Target, a Panacea domain-containing protein from Bacillota: MESNIRSAIDVSRYIINECHKQNLSISNLKLQKLLYFAQGYSLALTDTPLFYNEIEAWDFGPVVPEVYREYKMFGANEIPIIDSYYDIDFDSENFLSEIKFDDNIFNDNQKLIMNAVVKQFGKFTANDLVNITHRQSPWKDSYKINKNISKDKIKTFFNQYRMRNS

Starting design, a 70-residue minibinder: DDDDDDDDDFFSFFFSDDFKEFLTDVLKDAKSSGNRDRLRRYINFFFSSGFEDISPEAFLKFIRRILASL

In silico complex, binder last:
């Protein structure tokens, strides 16, 4: 296992903040599609997943369930920039820890991929990205057949896309 | 009780009785199961969504009061 593979929640905070840096709106549904593209390009370009969480095939396209639940309370509304977030440790005196956002947990290749995904796809609406992913084989071949969209299906699609465009 | 009245009035201003009951259920579940993800998500949403009138310290005091009652 690559030692720098992160949680999808860590990746989500980076993507949300990068959207804000580029003056792009970000909602829970749009975030799910950007996570999918970021994972796909990581698998194709580096042979390594960006995050260890599974991607599922839902009615509205690829979804990372842990991240969907993280931001579910925002509904369709914009997710604000994340300067800090809280974690809970029942064993600590304060049980609640404030953690400052720190993009240095990511290496340069990971940042390059995430920044490029936001630049390329962040300008689309959530519905545009749903429609794009509905036409792609990883979702089509998994939806109502397998709950998870396998990393192999994602990698194969993004490699074919990369070879066709290079 | 009088020490608690100011805190109850403050949180009653911002929170419905239904929300307090919901949060109590979330806390009971987190305490009994050890699964803190649901509570963590609510805390992060709460402070991300612009409830700037309630400090993290005040909210934590409210959470501790609920936990003590369980």
């Amino acid at each position: 296992m690559e030692s720098n593979i992160r949680s999808a929640i860590d990746v989500s905070r980076y993507i949300i903040n990068e959207c804000h840096k580029q003056n792009l709106s970000i909602s829970n549904l749009k975030l799910q599609k950007l996570l999918y593209f970021a994972q796909g390009y990581s698998l194709a370009l580096t042979d390594t997943p960006l995050f260890y969480n599974e991607i599922e095939a839902w009615d509205f396209g690829p979804v990372v369930p842990e991240v969907y639940r993280e931001y579910k309370m925002f509904g369709a509304n914009e997710i604000p920039i994340i300067d800090s977030y809280y974690d809970i440790d029942f064993d600590s005196e304060n049980f609640l820890s404030e953690i400052k956002f720190d993009d240095n947990i990511f290496n340069d290749n990971q940042k390059l991929i995430m920044n490029a995904v936001v630049k390329q796809f962040g300008k689309f609406t959530a519905n545009d990205l749903v429609n794009i992913t509905h036409r792609q084989s990883p979702w089509k071949d998994s939806y109502k057949i397998n709950k998870n969209i396998s990393k192999d299906k994602i990698k194969t699609f993004f490699n074919q896309y990369r070879m066709r465009n290079s | 009780d009088d020490d608690d009245d100011d805190d109850d009035d403050f949180f009653s201003f911002f929170f419905s009785d239904d929300f307090k009951e919901f949060l109590t259920d979330v806390l009971k579940d987190a305490k009994s199961s050890g699964n803190r993800d649901r509570l963590r998500r609510y805390i992060n949403f709460f402070f991300s969504s612009g409830f700037e009138d309630i400090s993290p310290e005040a909210f934590l005091k409210f959470i501790r009061r609920i936990l003590a009652s369980l």

The site on the target comprised helical residues (Arg13, Arg69, Glu70, Met73 and Phe74), strand residues (Ser84 to Ile88, and Leu96) and loop residues (Pro80 to Ile82, Phe90, Asn94 and Phe95). All structures and outcomes below came from computation, and none was measured in an assay. Each variant was compared with the parent sequence, the best design up to that point. The first parent was the starting design, which had no reliable placement on the target.

## Variant 1

F45M + R64Q + L67W ranked lower than the starting design. The substitutions replaced an aromatic ring in binder helix 3, and removed a charge and added bulk in helix 4. Neither sequence docked convincingly, so contacts could not explain the difference.

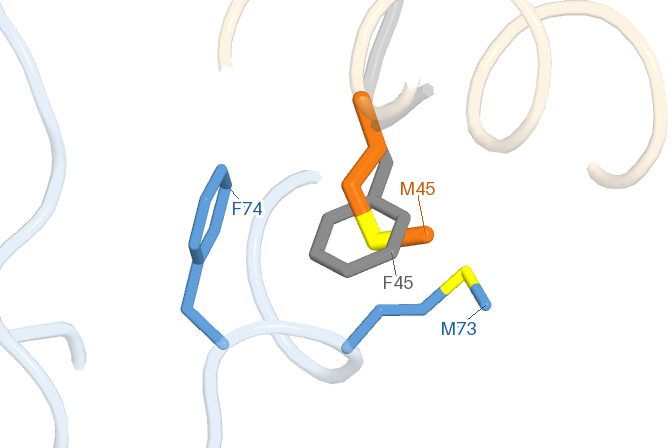
F45M near target Met73 and Phe74, with the old side chain in gray, the new one in orange and target residues in blue. Only one of the repeated predictions is pictured each time, with dashes for its possible hydrogen bonds; the text counts only contacts that most of the models share.

## Variant 2

The predicted effect of R40Q + I43L + L60A was negative. Binder helix 3 lost a positive charge and exchanged one branched side chain for another, while position 60 in helix 4 became smaller. The binding mode remained uncertain, leaving the cause unresolved.

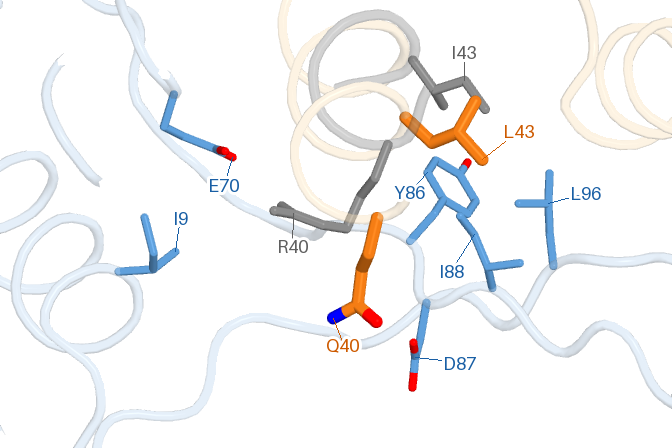
R40Q and I43L with target Glu70, Tyr86, Ile88 and Leu96.

## Variant 3

F45Y + S49R + L67Y ranked higher and became the parent sequence. The binder now adopted a defined position. Tyr45 in helix 3 lay against target Met73 and Phe74, and Tyr67 in helix 4 met the target's loop residues Phe90 and Phe95. Arg49 had no consistent partner. Aromatic packing on these hydrophobic patches plausibly helped, although no substitution was tested alone.

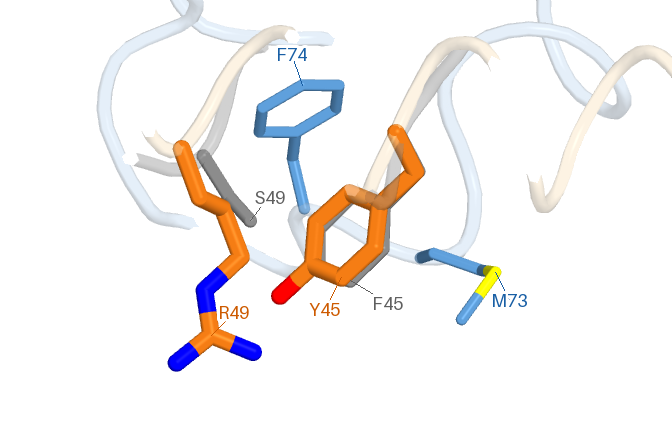
F45Y and S49R beside target Met73 and Phe74.

## Variant 4

R40K + F47Y + R64L ranked far lower, and the placement became unreliable. In the parent, binder Arg40 formed a salt bridge with target Glu70 and lay along Asp87 and Ile88, despite the like charge of nearby target Arg13. Binder Phe47 rested on target Tyr86, and binder Arg64 on target Phe95. Lysine kept the charge at position 40 but lacked arginine's reach and broad guanidinium group, one possible reason for the loss.

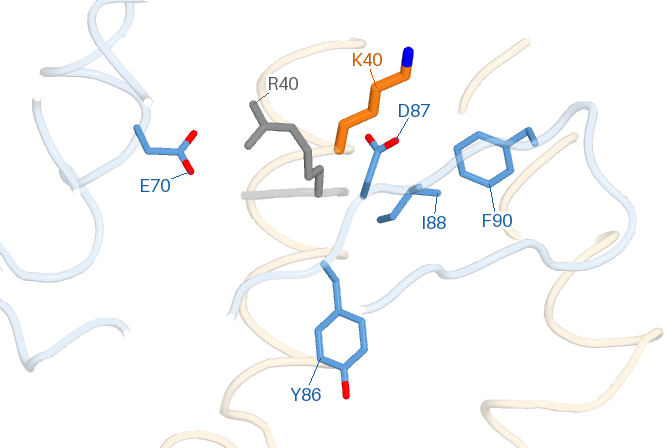
R40K with target Glu70, Asp87 and Ile88.

## Variant 5

R36Y + R41Q + Y67M left the ranking essentially unchanged, and the parent was retained. Binder Tyr36 covered target Ile88 and Phe90, as arginine had. Gln41 still touched target Glu70 but no longer placed a positive charge beside target Arg69. Met67 gave up the tyrosine's contacts with target Phe90 and Phe95, and binder Ala30 also left Phe90. Relief of repulsion may have offset the lost packing.

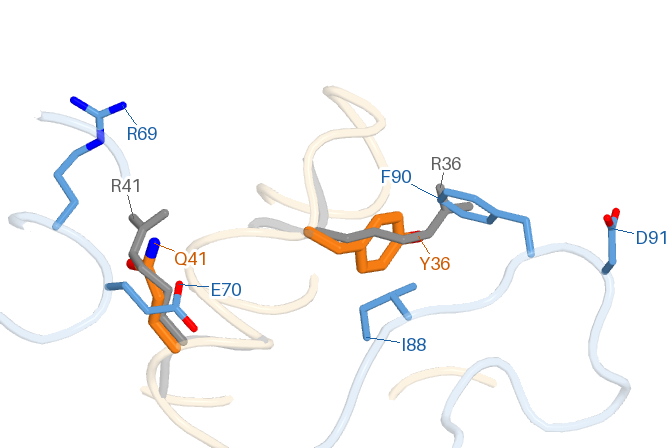
R41Q and R36Y with target Arg69, Glu70, Ile88 and Phe90.

## Variant 6

For R36K + N44S + Y67F, the predicted effect was negative. No dependable arrangement of the complex remained. Binder Asn44, in helix 3, had sat against target Tyr85 and Tyr86 and hydrogen-bonded to the Tyr86 backbone, which the shorter serine might not reach. The other substitutions were conservative and affected binder residues facing target Ile88, Phe90 and Phe95, but their share could not be separated.

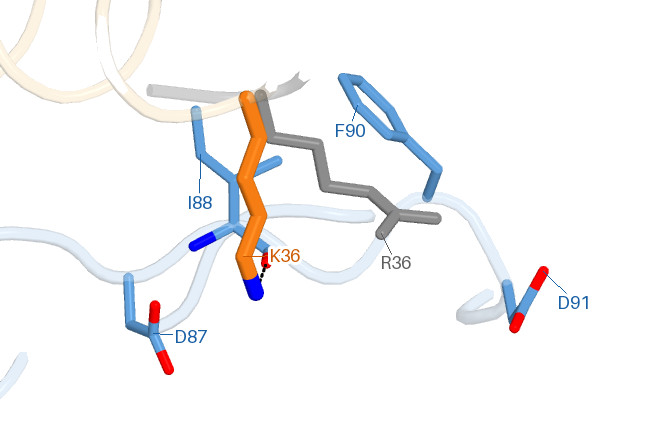
R36K near target Ile88 and Phe90.

## Variant 7

R36L + R40K + S48V ranked below the parent and could not be placed with confidence. All lay in binder helix 3, where Arg36 had covered target Ile88 and Phe90 and Ser48 had only grazed target Phe74 and Pro80. As in variant 4, the arginine paired with target Glu70 became lysine, which suggested, without isolating it, a preference for Arg40.

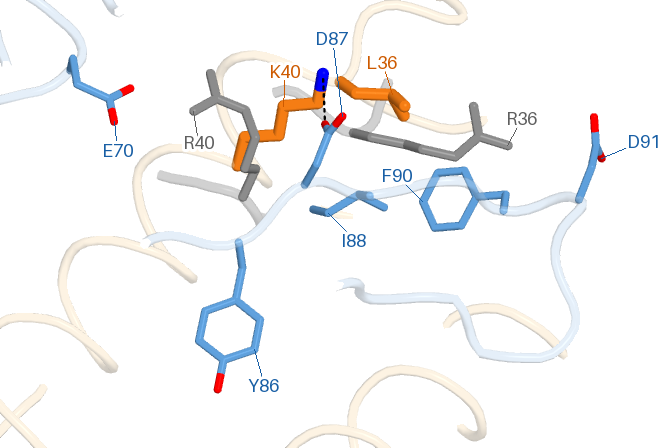
R40K and R36L with target Glu70, Ile88 and Phe90.

## Variant 8

A30E + R40A + Y42V had a strongly negative predicted effect. Glutamate put a charge in binder helix 2 where alanine had touched the hydrophobic ring of target Phe90. Ala40 could not form the salt bridge to target Glu70, and Val42 offered less surface than the tyrosine that had met target Met73. Any of these could have contributed to the loss of a defined binding mode.

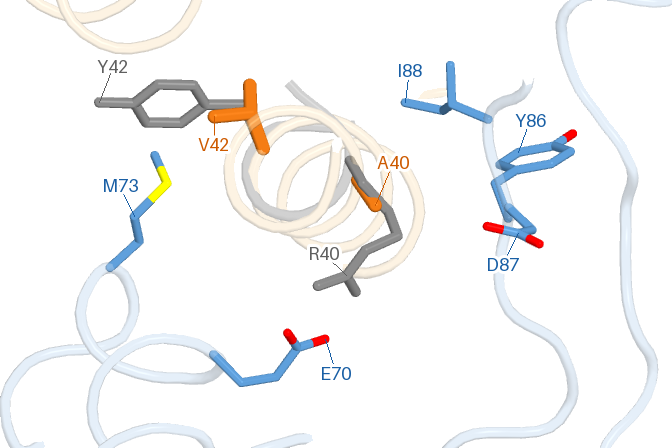
R40A and Y42V with target Glu70, Met73 and Ile88.

## Variant 9

S48L ranked far higher and was carried forward. Where the small, polar serine in binder helix 3 had skimmed target Phe74 and Pro80, leucine packed against Phe74 and Ile82. The gain belonged to this substitution alone and probably reflected the filling of a hydrophobic gap.

The surrounding interface also adjusted. Binder Leu27 reached target Phe95, and binder Phe47 reached target Ser84. Binder Leu60 moved from target Leu96 to Tyr86, which binder Ile43 no longer touched.

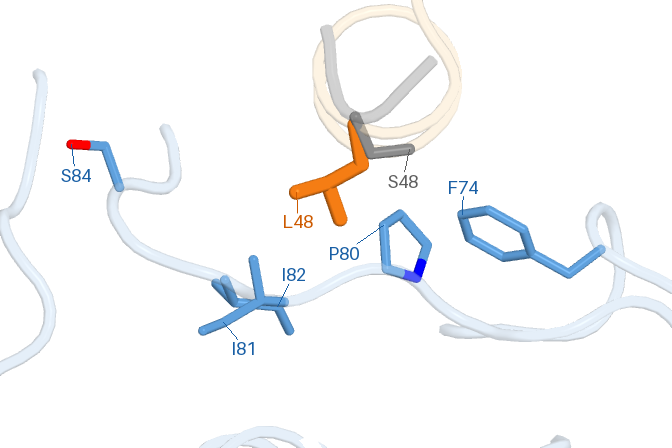
S48L among target Phe74, Pro80 and Ile82.

## Variant 10

The predicted effect of L27M + R36K + P56S was positive, making this variant the parent sequence. Binder Arg36 had by then contacted only target Ile88, whereas Lys36 hydrogen-bonded to the Ile88 backbone and lay against both Ile88 and Phe90. Binder Tyr67 gained a hydrogen bond to the Phe90 backbone.

In helix 2, Met27 only brushed target Phe90 and Phe95, whereas leucine had rested on Phe95. Position 56 in helix 4 had no persistent contact before or after. The backbone bonds may explain the gain, but R36K had also appeared in the lower-ranked variant 6 and could not be credited alone.

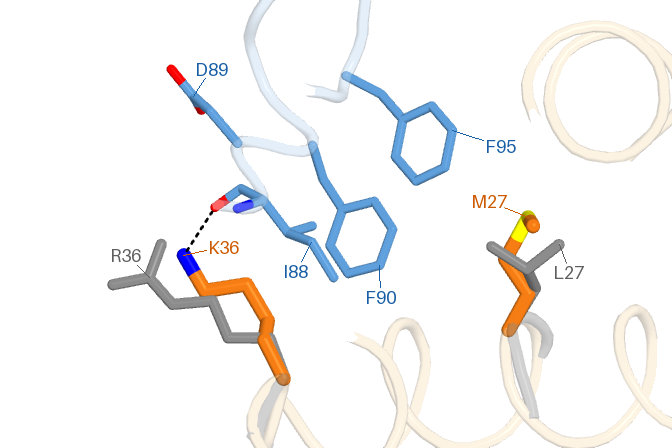
R36K and L27M with target Ile88, Phe90 and Phe95.

## Variant 11

I43R + Y45Q + R49L ranked far lower, with no trustworthy placement. Arginine introduced a charge where binder Ile43 had nestled against target Phe95 and Leu96, and glutamine removed the ring that had covered target Met73 and Phe74. Binder Arg49 had been only marginally in touch with target Phe74 and Pro80. Polar side chains on the hydrophobic patches were the likeliest cause.

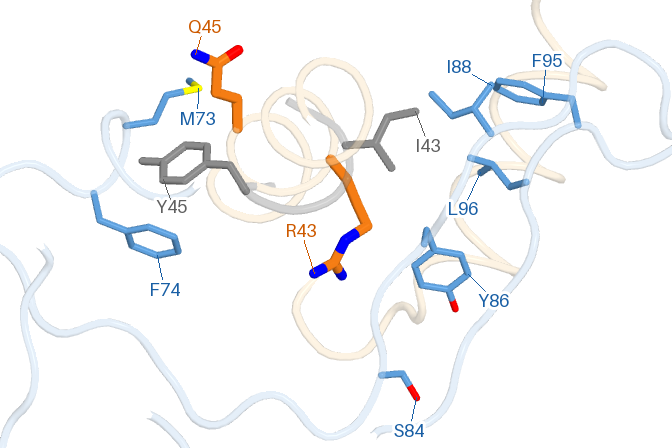
I43R and Y45Q with target Met73, Phe74, Phe95 and Leu96, the variant laid onto the parent's pose.

## Variant 12

The predicted effect of V26E + Y42Q + L60Q was neutral, so the parent stayed. Binder position 26 remained without a regular partner, and Gln42 kept only a trace of the tyrosine's contact with target Met73. Gln60 preserved the leucine's packing on target Tyr86, reached Leu96 and hydrogen-bonded to Tyr86 and Glu98. Binder Ile63 replaced Arg64 against target Leu96. Gains and losses may have cancelled, or these positions may have mattered little.

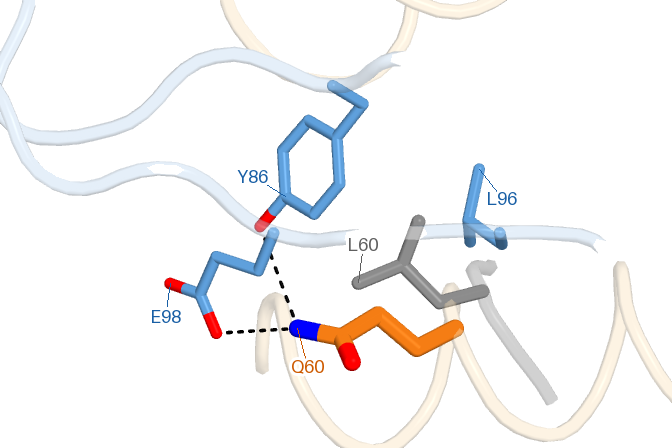
L60Q with target Tyr86, Leu96 and Glu98.

## Variant 13

A30S + R40V + F47G ranked far below the parent, and the docking was again uncertain. Serine added polarity to the binder's contact with target Phe90, and valine could not pair with target Glu70. Glycine removed the ring that had rested on target Ser84 and Tyr86 and may also have destabilized binder helix 3.

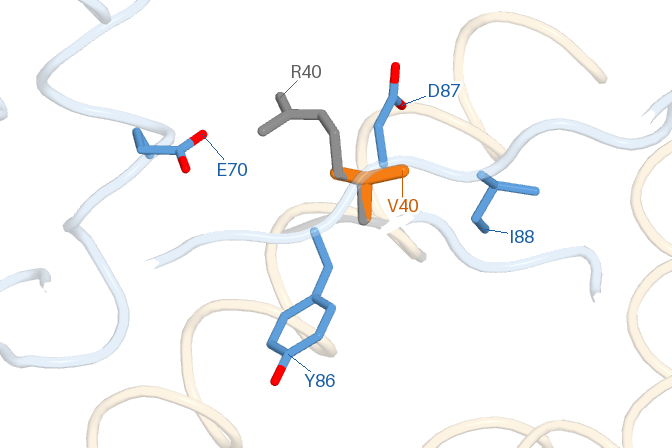
R40V with target Glu70 and Ile88.

## Variant 14

L39M + R64V + Y67M produced a large negative predicted effect. Binder Met39 kept target Ile88 but lost Phe90. Val64 still touched target Phe95, but lost Leu96 and the arginine's hydrogen bonds to the Asn94 and Leu96 backbone. Met67 retained neither the tyrosine's packing nor its bond to the Phe90 backbone.

Further losses involved binder Asn44, Phe47 and Ile63, although binder Arg40 gained target Asp87. Because Y67M had been tolerated in variant 5, the drop probably reflected a combined loosening around the target's Phe90 and Phe95.

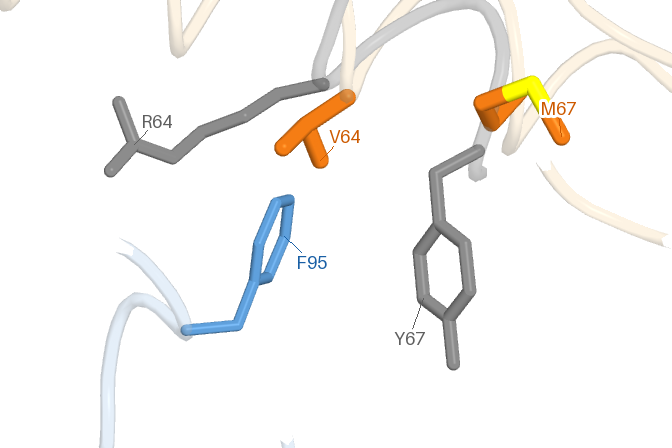
R64V and Y67M with target Phe95, the parent binder laid onto the variant's pose.

## Variant 15

R40A + F47K + L48S ranked far lower. Binder Ala40 still touched target Ile88 but lost the Glu70 salt bridge, along with the close approach to target Arg13. Ser48 met only target Pro80, giving up Phe74 and Ile82 and reversing the substitution of variant 9. Lys47 maintained contact with target Ser84 and Tyr86 and added hydrogen bonds to Ser84, which apparently could not compensate.

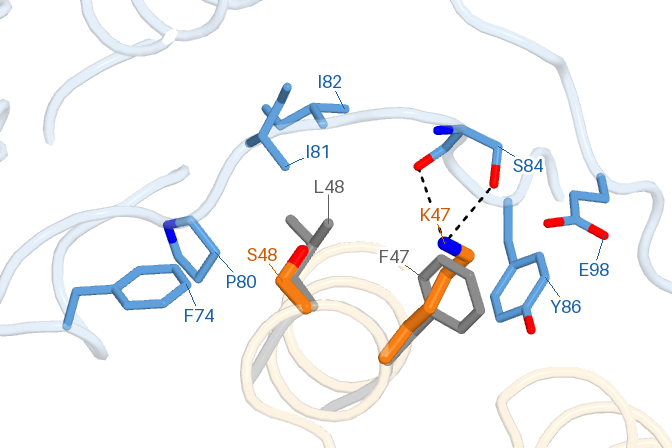
F47K and L48S with target Phe74, Pro80, Ile82, Ser84 and Tyr86.

## Variant 16

R41E alone had a negative predicted effect. Binder Arg41 had lain against target Arg69 and Glu70, close to the positive charge of the former. Glutamate lost that packing and sat near the negative charge of Glu70 instead, while binder Arg64 left target Leu96. Charge reversal thus appeared to exchange one repulsion for another at the cost of contact.

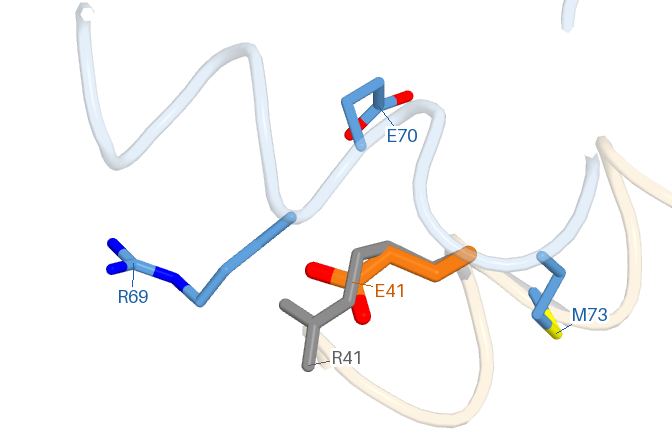
R41E beside target Arg69 and Glu70.

## Final design

Variant 10 was the best design overall. It ranked far higher than the start, had a confidently predicted interface and carried L27M + R36K + F45Y + S48L + S49R + P56S + L67Y.

Final sequence: DDDDDDDDDFFSFFFSDDFKEFLTDVMKDAKSSGNKDRLRRYINYFFLRGFEDISSEAFLKFIRRIYASL

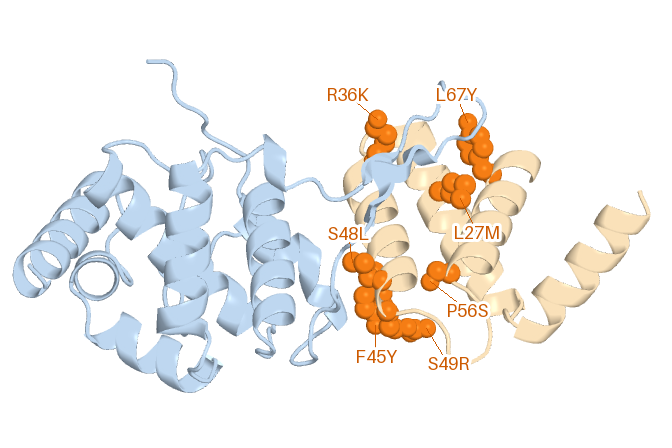
The final complex, with the target in pale blue, the binder in pale orange and side chains differing from the start as orange spheres.

## What the predictions favored

Binder helix 3 carried most of the interface. The clearest preference was for leucine over serine at position 48, against target Phe74 and Ile82. Nearby, the best design placed aromatic rings at 45, on target Met73 and Phe74, and at 47, on target Tyr86. The predictions also favored Arg40 opposite target Glu70: every variant replacing it ranked lower, even with lysine, though none changed it alone.

The target's Ile88, Phe90, Phe95 and Leu96 were matched by nonpolar surfaces from binder Ala30, Leu39, Ile43, Ile63 and Tyr67. Binder Lys36, Asn44, Arg64 and Tyr67 combined packing with hydrogen bonds to the target backbone. Evidence for these residues came only from combined substitutions and modelled contacts. Binder positions 26, 42 and 60 accepted polar residues together.

The predictions argued against glutamate at binder position 41, charged or polar residues on the hydrophobic contacts at 30, 43 and 45, and weakening 39, 64 and 67 together. Additional hydrogen bonds did not by themselves ensure a higher rank.